The target is a glyoxalase-like domain-containing protein: MTAREVQVTFDCGDPAALAAFWAEVLGYRLDPPPPGFATWEAALEAWGVPPERRNDRSAVSDPDSRGPRLFFQKVPEGKGAKNRVHLDVRAAPDLAGEERMTALEREATRLVGLGATRLERVEPGGLQAGHVVMQDPEGNEFCLD

The starting design is a minibinder of 88 residues: MAEYERRFMRGLRVLDELIEKQEIPEHRKILRNMKKSIEGYLEKARRSGSPDVDLLFRQFLEVLNAFRFAFQIPISDREVRKVERALR

Structure prediction before any mutation:
Amino acid sequence: MTAREVQVTFDCGDPAALAAFWAEVLGYRLDPPPPGFATWEAALEAWGVPPERRNDRSAVSDPDSRGPRLFFQKVPEGKGAKNRVHLDVRAAPDLAGEERMTALEREATRLVGLGATRLERVEPGGLQAGHVVMQDPEGNEFCLD
Amino acid sequence: MAEYERRFMRGLRVLDELIEKQEIPEHRKILRNMKKSIEGYLEKARRSGSPDVDLLFRQFLEVLNAFRFAFQIPISDREVRKVERALR
Repeated sequence: MTAREVQVTFDCGDPAALAAFWAEVLGYRLDPPPPGFATWEAALEAWGVPPERRNDRSAVSDPDSRGPRLFFQKVPEGKGAKNRVHLDVRAAPDLAGEERMTALEREATRLVGLGATRLERVEPGGLQAGHVVMQDPEGNEFCLD
Repeated sequence: MAEYERRFMRGLRVLDELIEKQEIPEHRKILRNMKKSIEGYLEKARRSGSPDVDLLFRQFLEVLNAFRFAFQIPISDREVRKVERALR
């Protein structure tokens, strides 16, 4: 058996907004609208999709096709508890030590400006390189590391 | 009729079969509107003196896959591959 591709799916309240946020986190792009349409809104309208269904799904992809696609689907339930799975975002892969932690904090500040919440800085020490614990705009935990 | 047109029409016939299998009338209506978008690519290619046939077939599949991911209308990987084979 060869290695299989994986997609990460977010159940969420606002797929378009959450997709835009994660595109900014990862340097991903919104999946492009089909050929002949300037926007997804135009395609969905031409296909007769009712307005209230036009934000049921969104997706963002790695422009280099290396990382997994992120898919976002609208669900009626809000988040009830802390997530049992989270993403670790490699935000400063070429840096080390305090320079790395400074870069992670700068990224955290940028993402707070986009609707994230900074929860905690975990200091380097022992076997731990340090990281910053975050929540996305819908409260899903992730780490900058 | 040119060879690329025969291949494209074969793909459209497979798409028609997929649409007709849909049990929910609203799903068939939306899929027929999507098919009109695909037919538009063929019309543009016919007006070209020198159509890019590979692009034309990619556009067919790109619209179909975009639709698959935007909706809860069940279109399987197997059904997409059937369209792909028909375009060959």

The site combines a target loop carrying P34, P35 and F37, a helix carrying W40, L44 and W47, the nearby V49, and the strand residues R57 and R69. The binder meets this surface with its second helix (positions 30 to 41 at the interface) and its third (positions 59 to 71). All structures and effects described here are computed, not measured by experiment. Each trial makes one replacement in the baseline, meaning the best design so far.

Trial 1 is F69R, and in summary it is a predicted improvement. On the binder's third helix, F69 rests against the target residue that shares its number, R69. The new arginine forms a salt bridge with target D31, and its backbone hydrogen-bonds to target R69. These polar interactions plausibly suit a charged patch better than a phenyl ring does. F69R is carried forward.

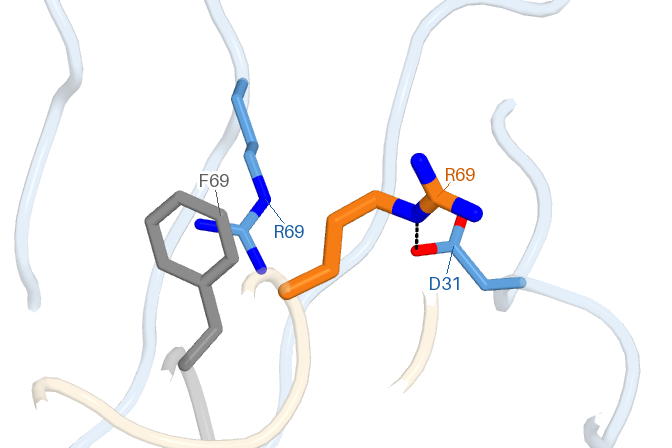
F69R, with the old side chain in gray, the new one in orange, and target D31 and R69 in blue. The close-ups each come from a single predicted structure, whose polar contacts are dashed; the description keeps to bonds found in a majority of the models.

In trial 2, the V63Y variant is predicted to perform worse against the target than the baseline. Binder V63, on the third helix, makes a compact nonpolar contact with target P35. The tyrosine cannot be placed with confidence. It may be too large to sit beside the loop, but there are no reliable new contacts to confirm that. Valine stays.

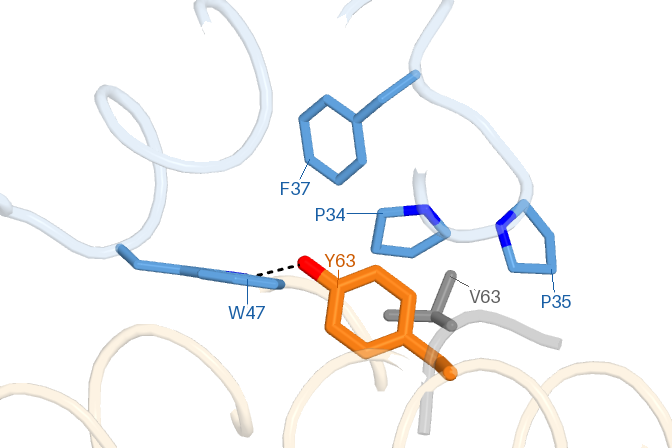
V63Y, shown with target P34, P35, F37 and W47.

When R69Y is introduced in trial 3, the modelled complex is weaker. The tyrosine lies against target W40, A59 and R69 and hydrogen-bonds to the backbone of A59. In exchange, the binder gives up the salt bridge to target D31 and its own backbone hydrogen bond to target R69. Broader packing apparently does not repay that loss, and arginine is kept.

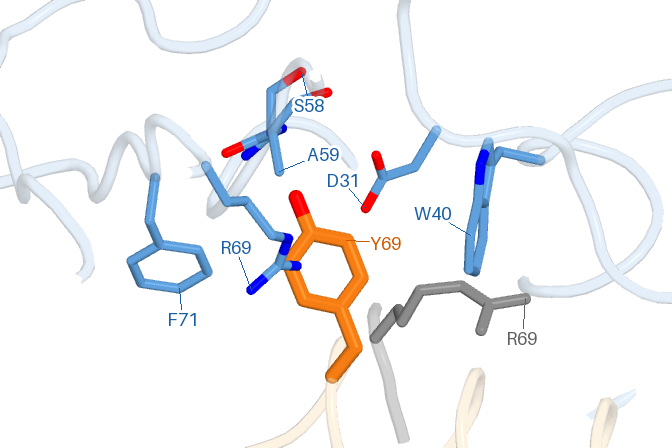
R69Y among target D31, W40, S58, A59, R69 and F71.

Following A70H in trial 4, the binder is expected to hold the target much more tightly. From the end of the third helix, the alanine reaches only target W40. Histidine keeps that contact and extends to target L44 and R57, while binder Q72 gains a hydrogen bond to target Q7. The ring probably fills space that a methyl group leaves empty. A70H joins F69R in the baseline.

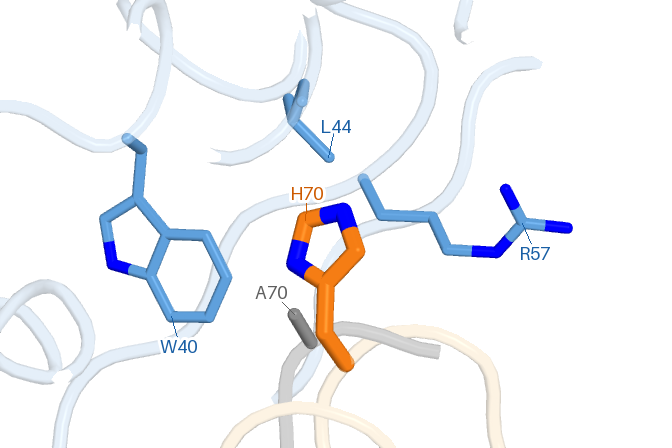
A70H beside target W40, L44 and R57.

My read on trial 5, F67W, is a large predicted loss in affinity. Binder F67, on the third helix, leans on target W47, whereas the tryptophan finds no stable contact with the target. A larger ring system offers more nonpolar surface only if it fits, and here it probably does not. The baseline is unchanged.

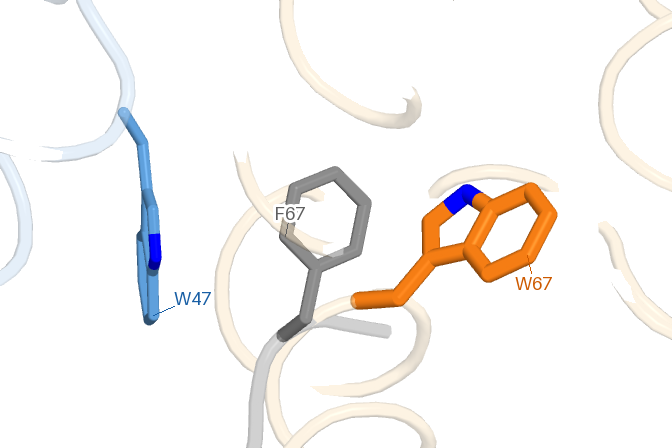
F67W, shown with target W47.

Trial 6, R69W, comes out as a neutral change in predicted binding. In the current baseline, binder R69 no longer shows the salt bridge to target D31, and it sits near the like charge of target R69. Tryptophan removes that charge and preserves the backbone hydrogen bond. Since arginine and tryptophan make this bond and the less favored phenylalanine and tyrosine do not, it may matter more than charge. Arginine remains.

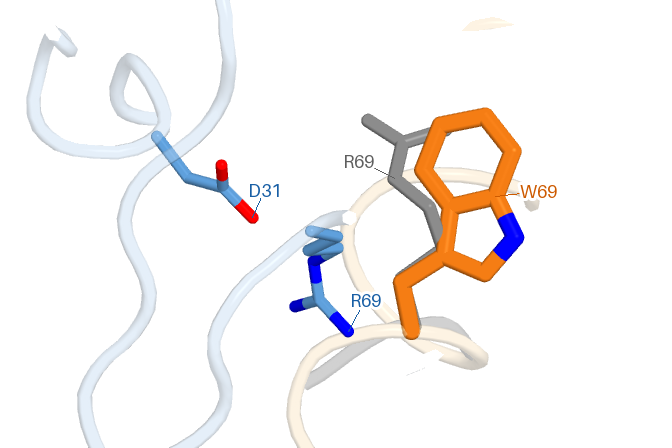
R69W near target D31 and R69.

In trial 7, the Y41E variant is computed to perform on par with the baseline. Binder Y41, on the second helix, covers target P35 and hydrogen-bonds to its backbone. Glutamate makes no lasting contact with the target, so the tyrosine's interactions seem to contribute little on balance. A visible hydrogen bond need not be a valuable one, because water can often take its place. Y41 stays.

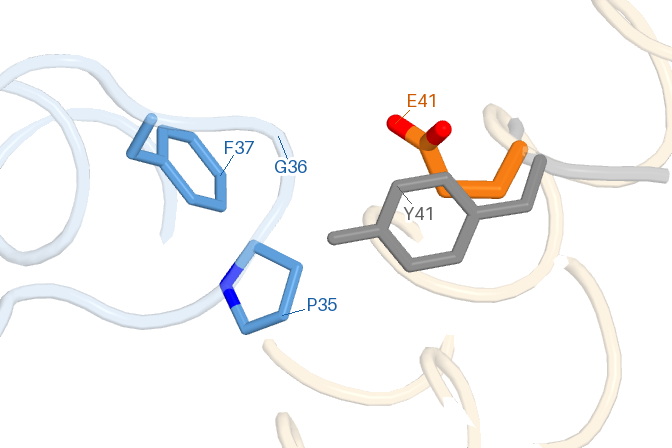
Y41E next to target P35, G36 and F37.

When N33Y is introduced in trial 8's neighborhood of the second helix, the comparison is best taken in order, so trial 8 itself comes first: with M34F, the predicted complex is weaker. Both side chains touch target W47. Around them, binder V63 gains target P34, but binder Q59 loses target P35 and binder A66 loses target W40. A rigid ring in place of flexible methionine may shift how the helices sit. Methionine is retained.

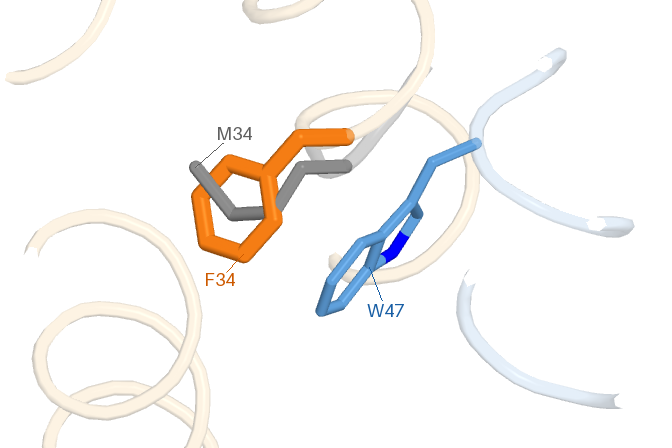
M34F beside target W47.

Following N33Y in trial 9, the binder is expected to bind much less tightly. Its N33 both touches target W47 and hydrogen-bonds to that residue's backbone. Tyrosine keeps only the packing, and binder M34 and A66 come away from target W47 and W40, respectively. The short amide seems to offer a bonding geometry that the long phenol cannot reproduce. N33 stays.

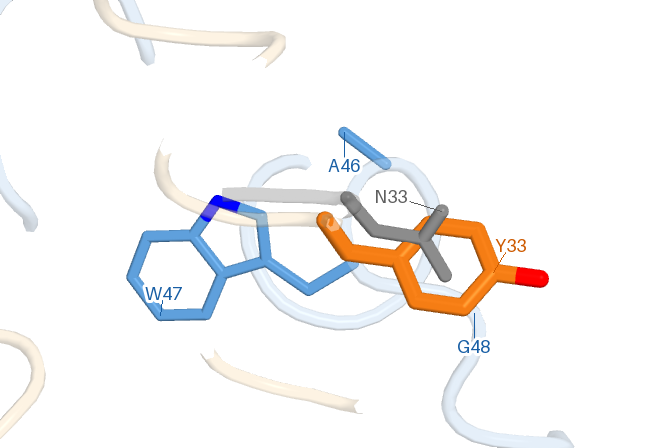
N33Y, shown with target A46, W47 and G48.

I read trial 10, F71Y, as a large loss in computed affinity. At the end of the third helix, binder F71 nestles among target L44, W47 and V49. Tyrosine trades V49 for target R57, while binder A66 loses target W40 and binder H70 loses target L44. The only addition is a hydroxyl, which is probably hard to accommodate in this nonpolar cluster. Phenylalanine is kept.

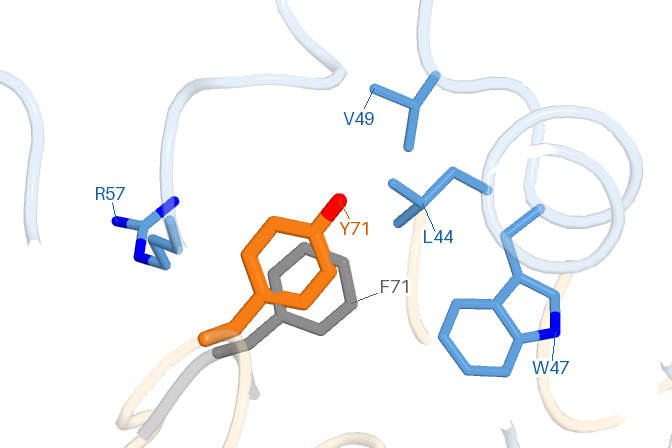
F71Y among target L44, W47, V49 and R57.

Trial 11 is E62A, in summary a neutral change for predicted binding. Binder E62, on the third helix, touches target P35 without forming a salt bridge to the target. Alanine still reaches the proline, and binder V63 picks up target P34. The carboxylate therefore looks dispensable at this interface, though the baseline keeps it.

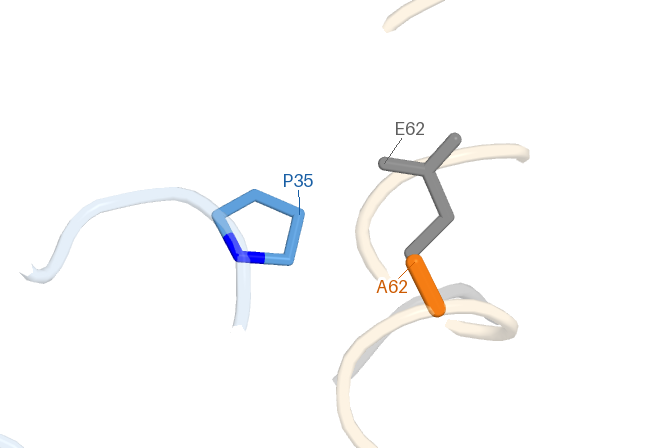
E62A next to target P35.

In trial 12, the M34Y variant is predicted to perform far worse than the baseline. Where methionine rests on target W47, tyrosine only grazes it. The shifts seen with M34F at binder Q59, V63 and A66 recur, and now binder S37 also loses its hydrogen bond to target W47. Both aromatic rings seem to fit poorly, and the broken bond may explain why tyrosine costs more. M34 remains.

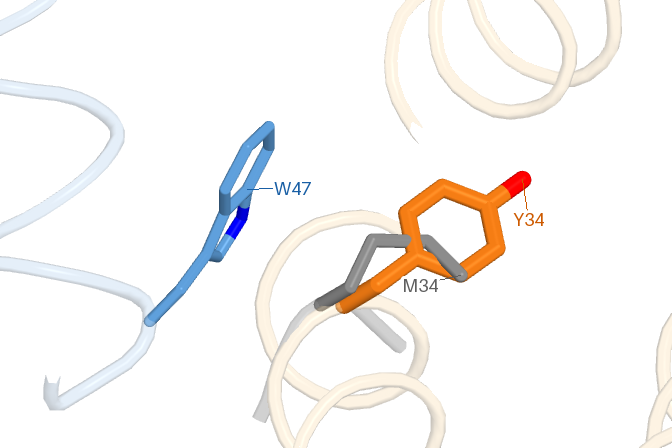
M34Y, shown with target W47.

When F71R is introduced in trial 13, the modelled complex is much weaker. The arginine hydrogen-bonds to the backbone of target R53 but abandons the phenylalanine's contacts with target L44, W47 and V49. Binder H70 also loses target L44 and R57, and binder A66 loses target P34, although binder V63 gains target W47. A polar bond appears to be a poor substitute for covering the hydrophobic cluster. The baseline stands.

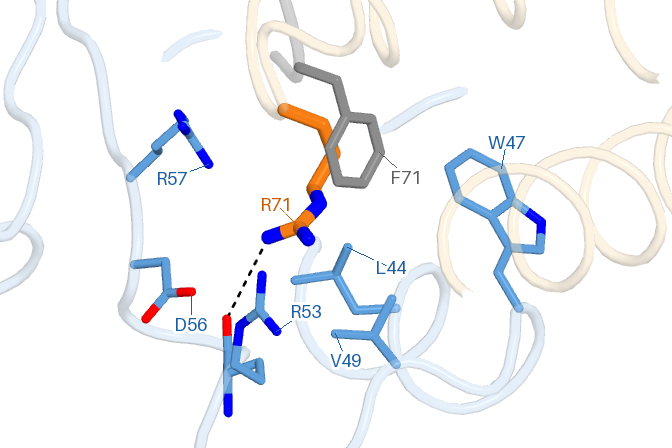
F71R among target L44, W47, V49, R53, D56 and R57.

Following I30T in trial 14, the binder is expected to bind about as tightly as the baseline. Its I30, on the second helix, only brushes target W47 and V49 in this baseline, and threonine brushes W47 alone. With so little surface engaged, a smaller and more polar residue presumably has little to lose. I30 is kept.

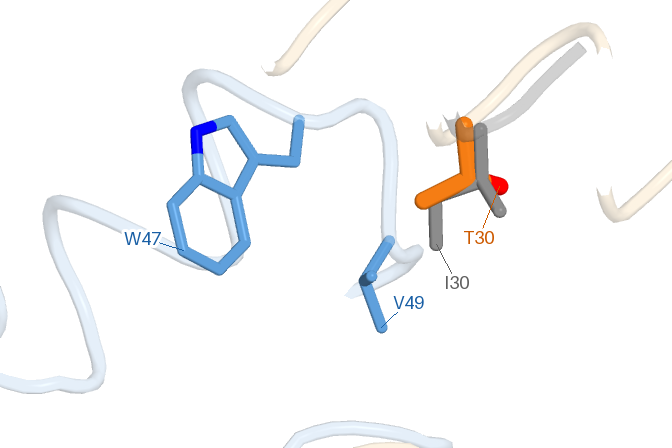
I30T near target W47 and V49.

My read on trial 15, F67A, is a predicted gain in affinity. Alanine still contacts target W47, as the phenylalanine does. Binder V63 moves from target P35 to P34 and W47, while binder H70 lets go of target L44. Together with F67W, this gives an order by size: alanine ahead of phenylalanine, and tryptophan far behind. Less bulk may let the third helix settle against W47. F67A is carried forward with F69R and A70H.

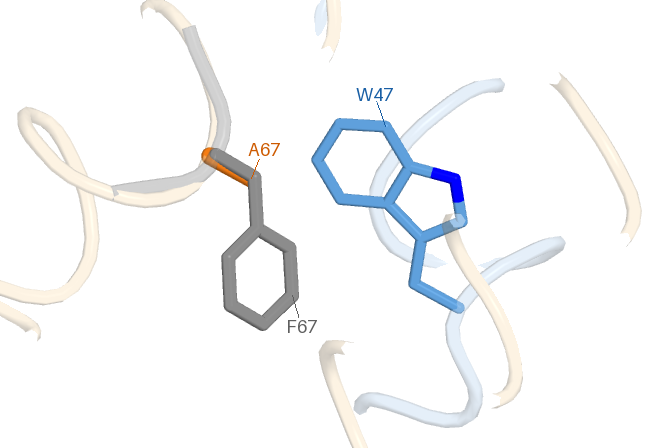
F67A beside target W47.

Trial 16, S37R, amounts to a large predicted setback. Binder S37, on the second helix, touches target F37 and hydrogen-bonds to target W47. Arginine keeps F37 and reaches target A46, but the hydrogen bond disappears. Binder Y41 loses its packing against target P35, and binder V63 slips from target P34 and W47 back to P35. The long side chain probably disrupts a close fit, so serine stays.

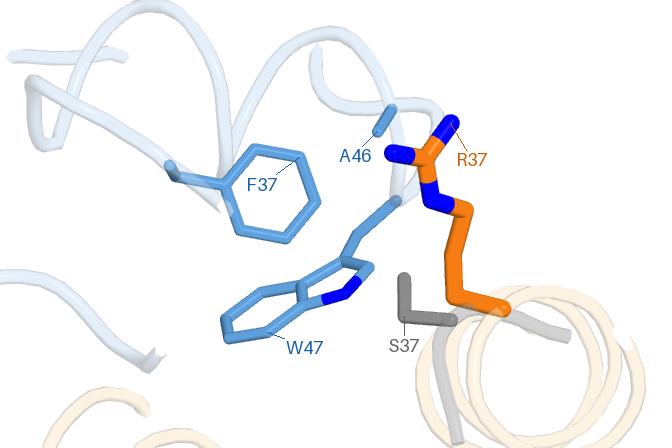
S37R, shown with target F37, A46 and W47.

In trial 17, the H70Q variant is computed to perform worse than the baseline. Binder H70 lies against target W40 and R57. Glutamine keeps W40 but exchanges the packing against R57 for a hydrogen bond to its backbone. Alanine also lacks that packing, which suggests that histidine's advantage is a flat ring touching both residues. Histidine is retained.

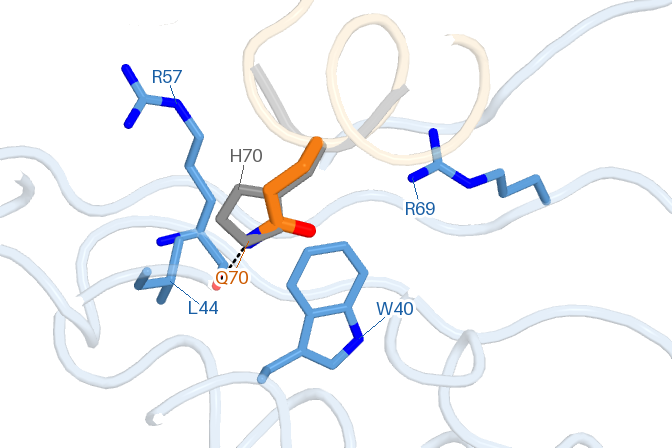
H70Q among target W40, L44, R57 and R69.

When F71Y is introduced in trial 18, now on the baseline carrying A67, the predicted complex is much weaker. Tyrosine touches target L44 and R57 but loses the phenylalanine's contacts with target W47 and V49. Binder V63 also retreats from target P34 and W47 to P35. Removing bulk at position 67 evidently does not make the hydroxyl acceptable, and binder F71 stays.

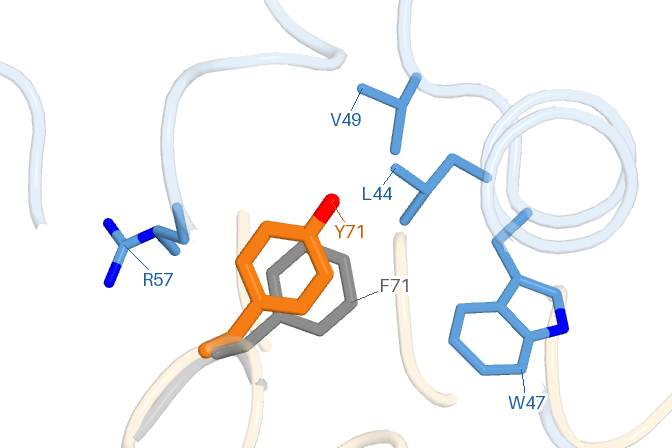
F71Y, shown with target L44, W47, V49 and R57.

Following Q59I in trial 19, the binder is expected to hold the target about as tightly as the baseline. On the third helix, isoleucine keeps the glutamine's contact with target P35 and adds G36. Binder Y41 transfers its packing and hydrogen bond from target P35 to G36, binder E62 gains target P34, and binder S37 loses target F37. These exchanges seem to cancel, and Q59 is kept.

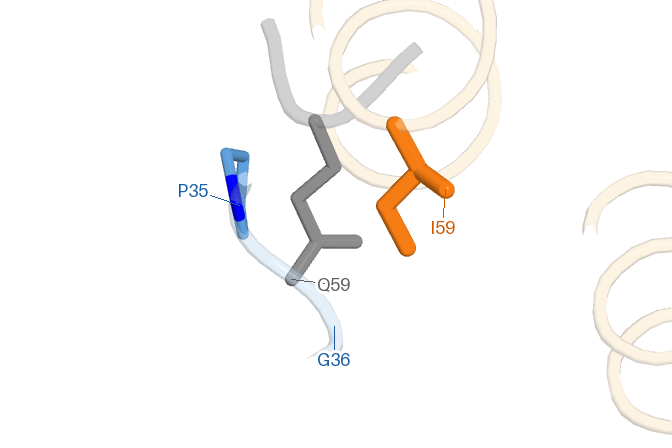
Q59I next to target P35 and G36.

The best design in the series carries F67A, F69R and A70H. It is predicted to bind far better than the start, and its interface is modelled with confidence. Its sequence is: MAEYERRFMRGLRVLDELIEKQEIPEHRKILRNMKKSIEGYLEKARRSGSPDVDLLFRQFLEVLNAARRHFQIPISDREVRKVERALR

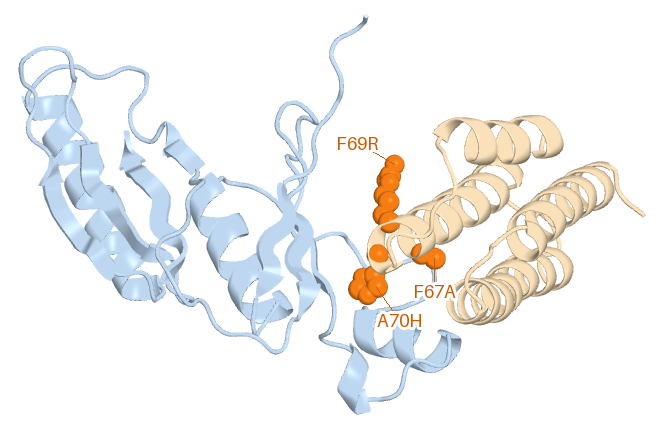
The whole final complex, with the target in pale blue, the binder in pale orange, and side chains that differ from the start as orange spheres.

The predictions favor a binder that fits closely around target W47. On the second helix, that means compact hydrogen-bonding residues, N33 and S37, with flexible M34 between them. On the third helix, it means a modest nonpolar side chain at 63, a small one at 67, and phenylalanine at 71 against target L44, W47 and V49. Histidine is favored at 70, where it spans target W40 and R57. At 69, arginine and tryptophan do about equally well, and both support a backbone hydrogen bond to target R69.

Binder positions 30, 41, 59 and 62 each tolerate the one replacement tried there. The changes to avoid, according to the predictions, are bulkier side chains at 33, 34, 37, 63 and 67, tyrosine at 69, loss of the ring at 70, and a hydroxyl or a positive charge at 71.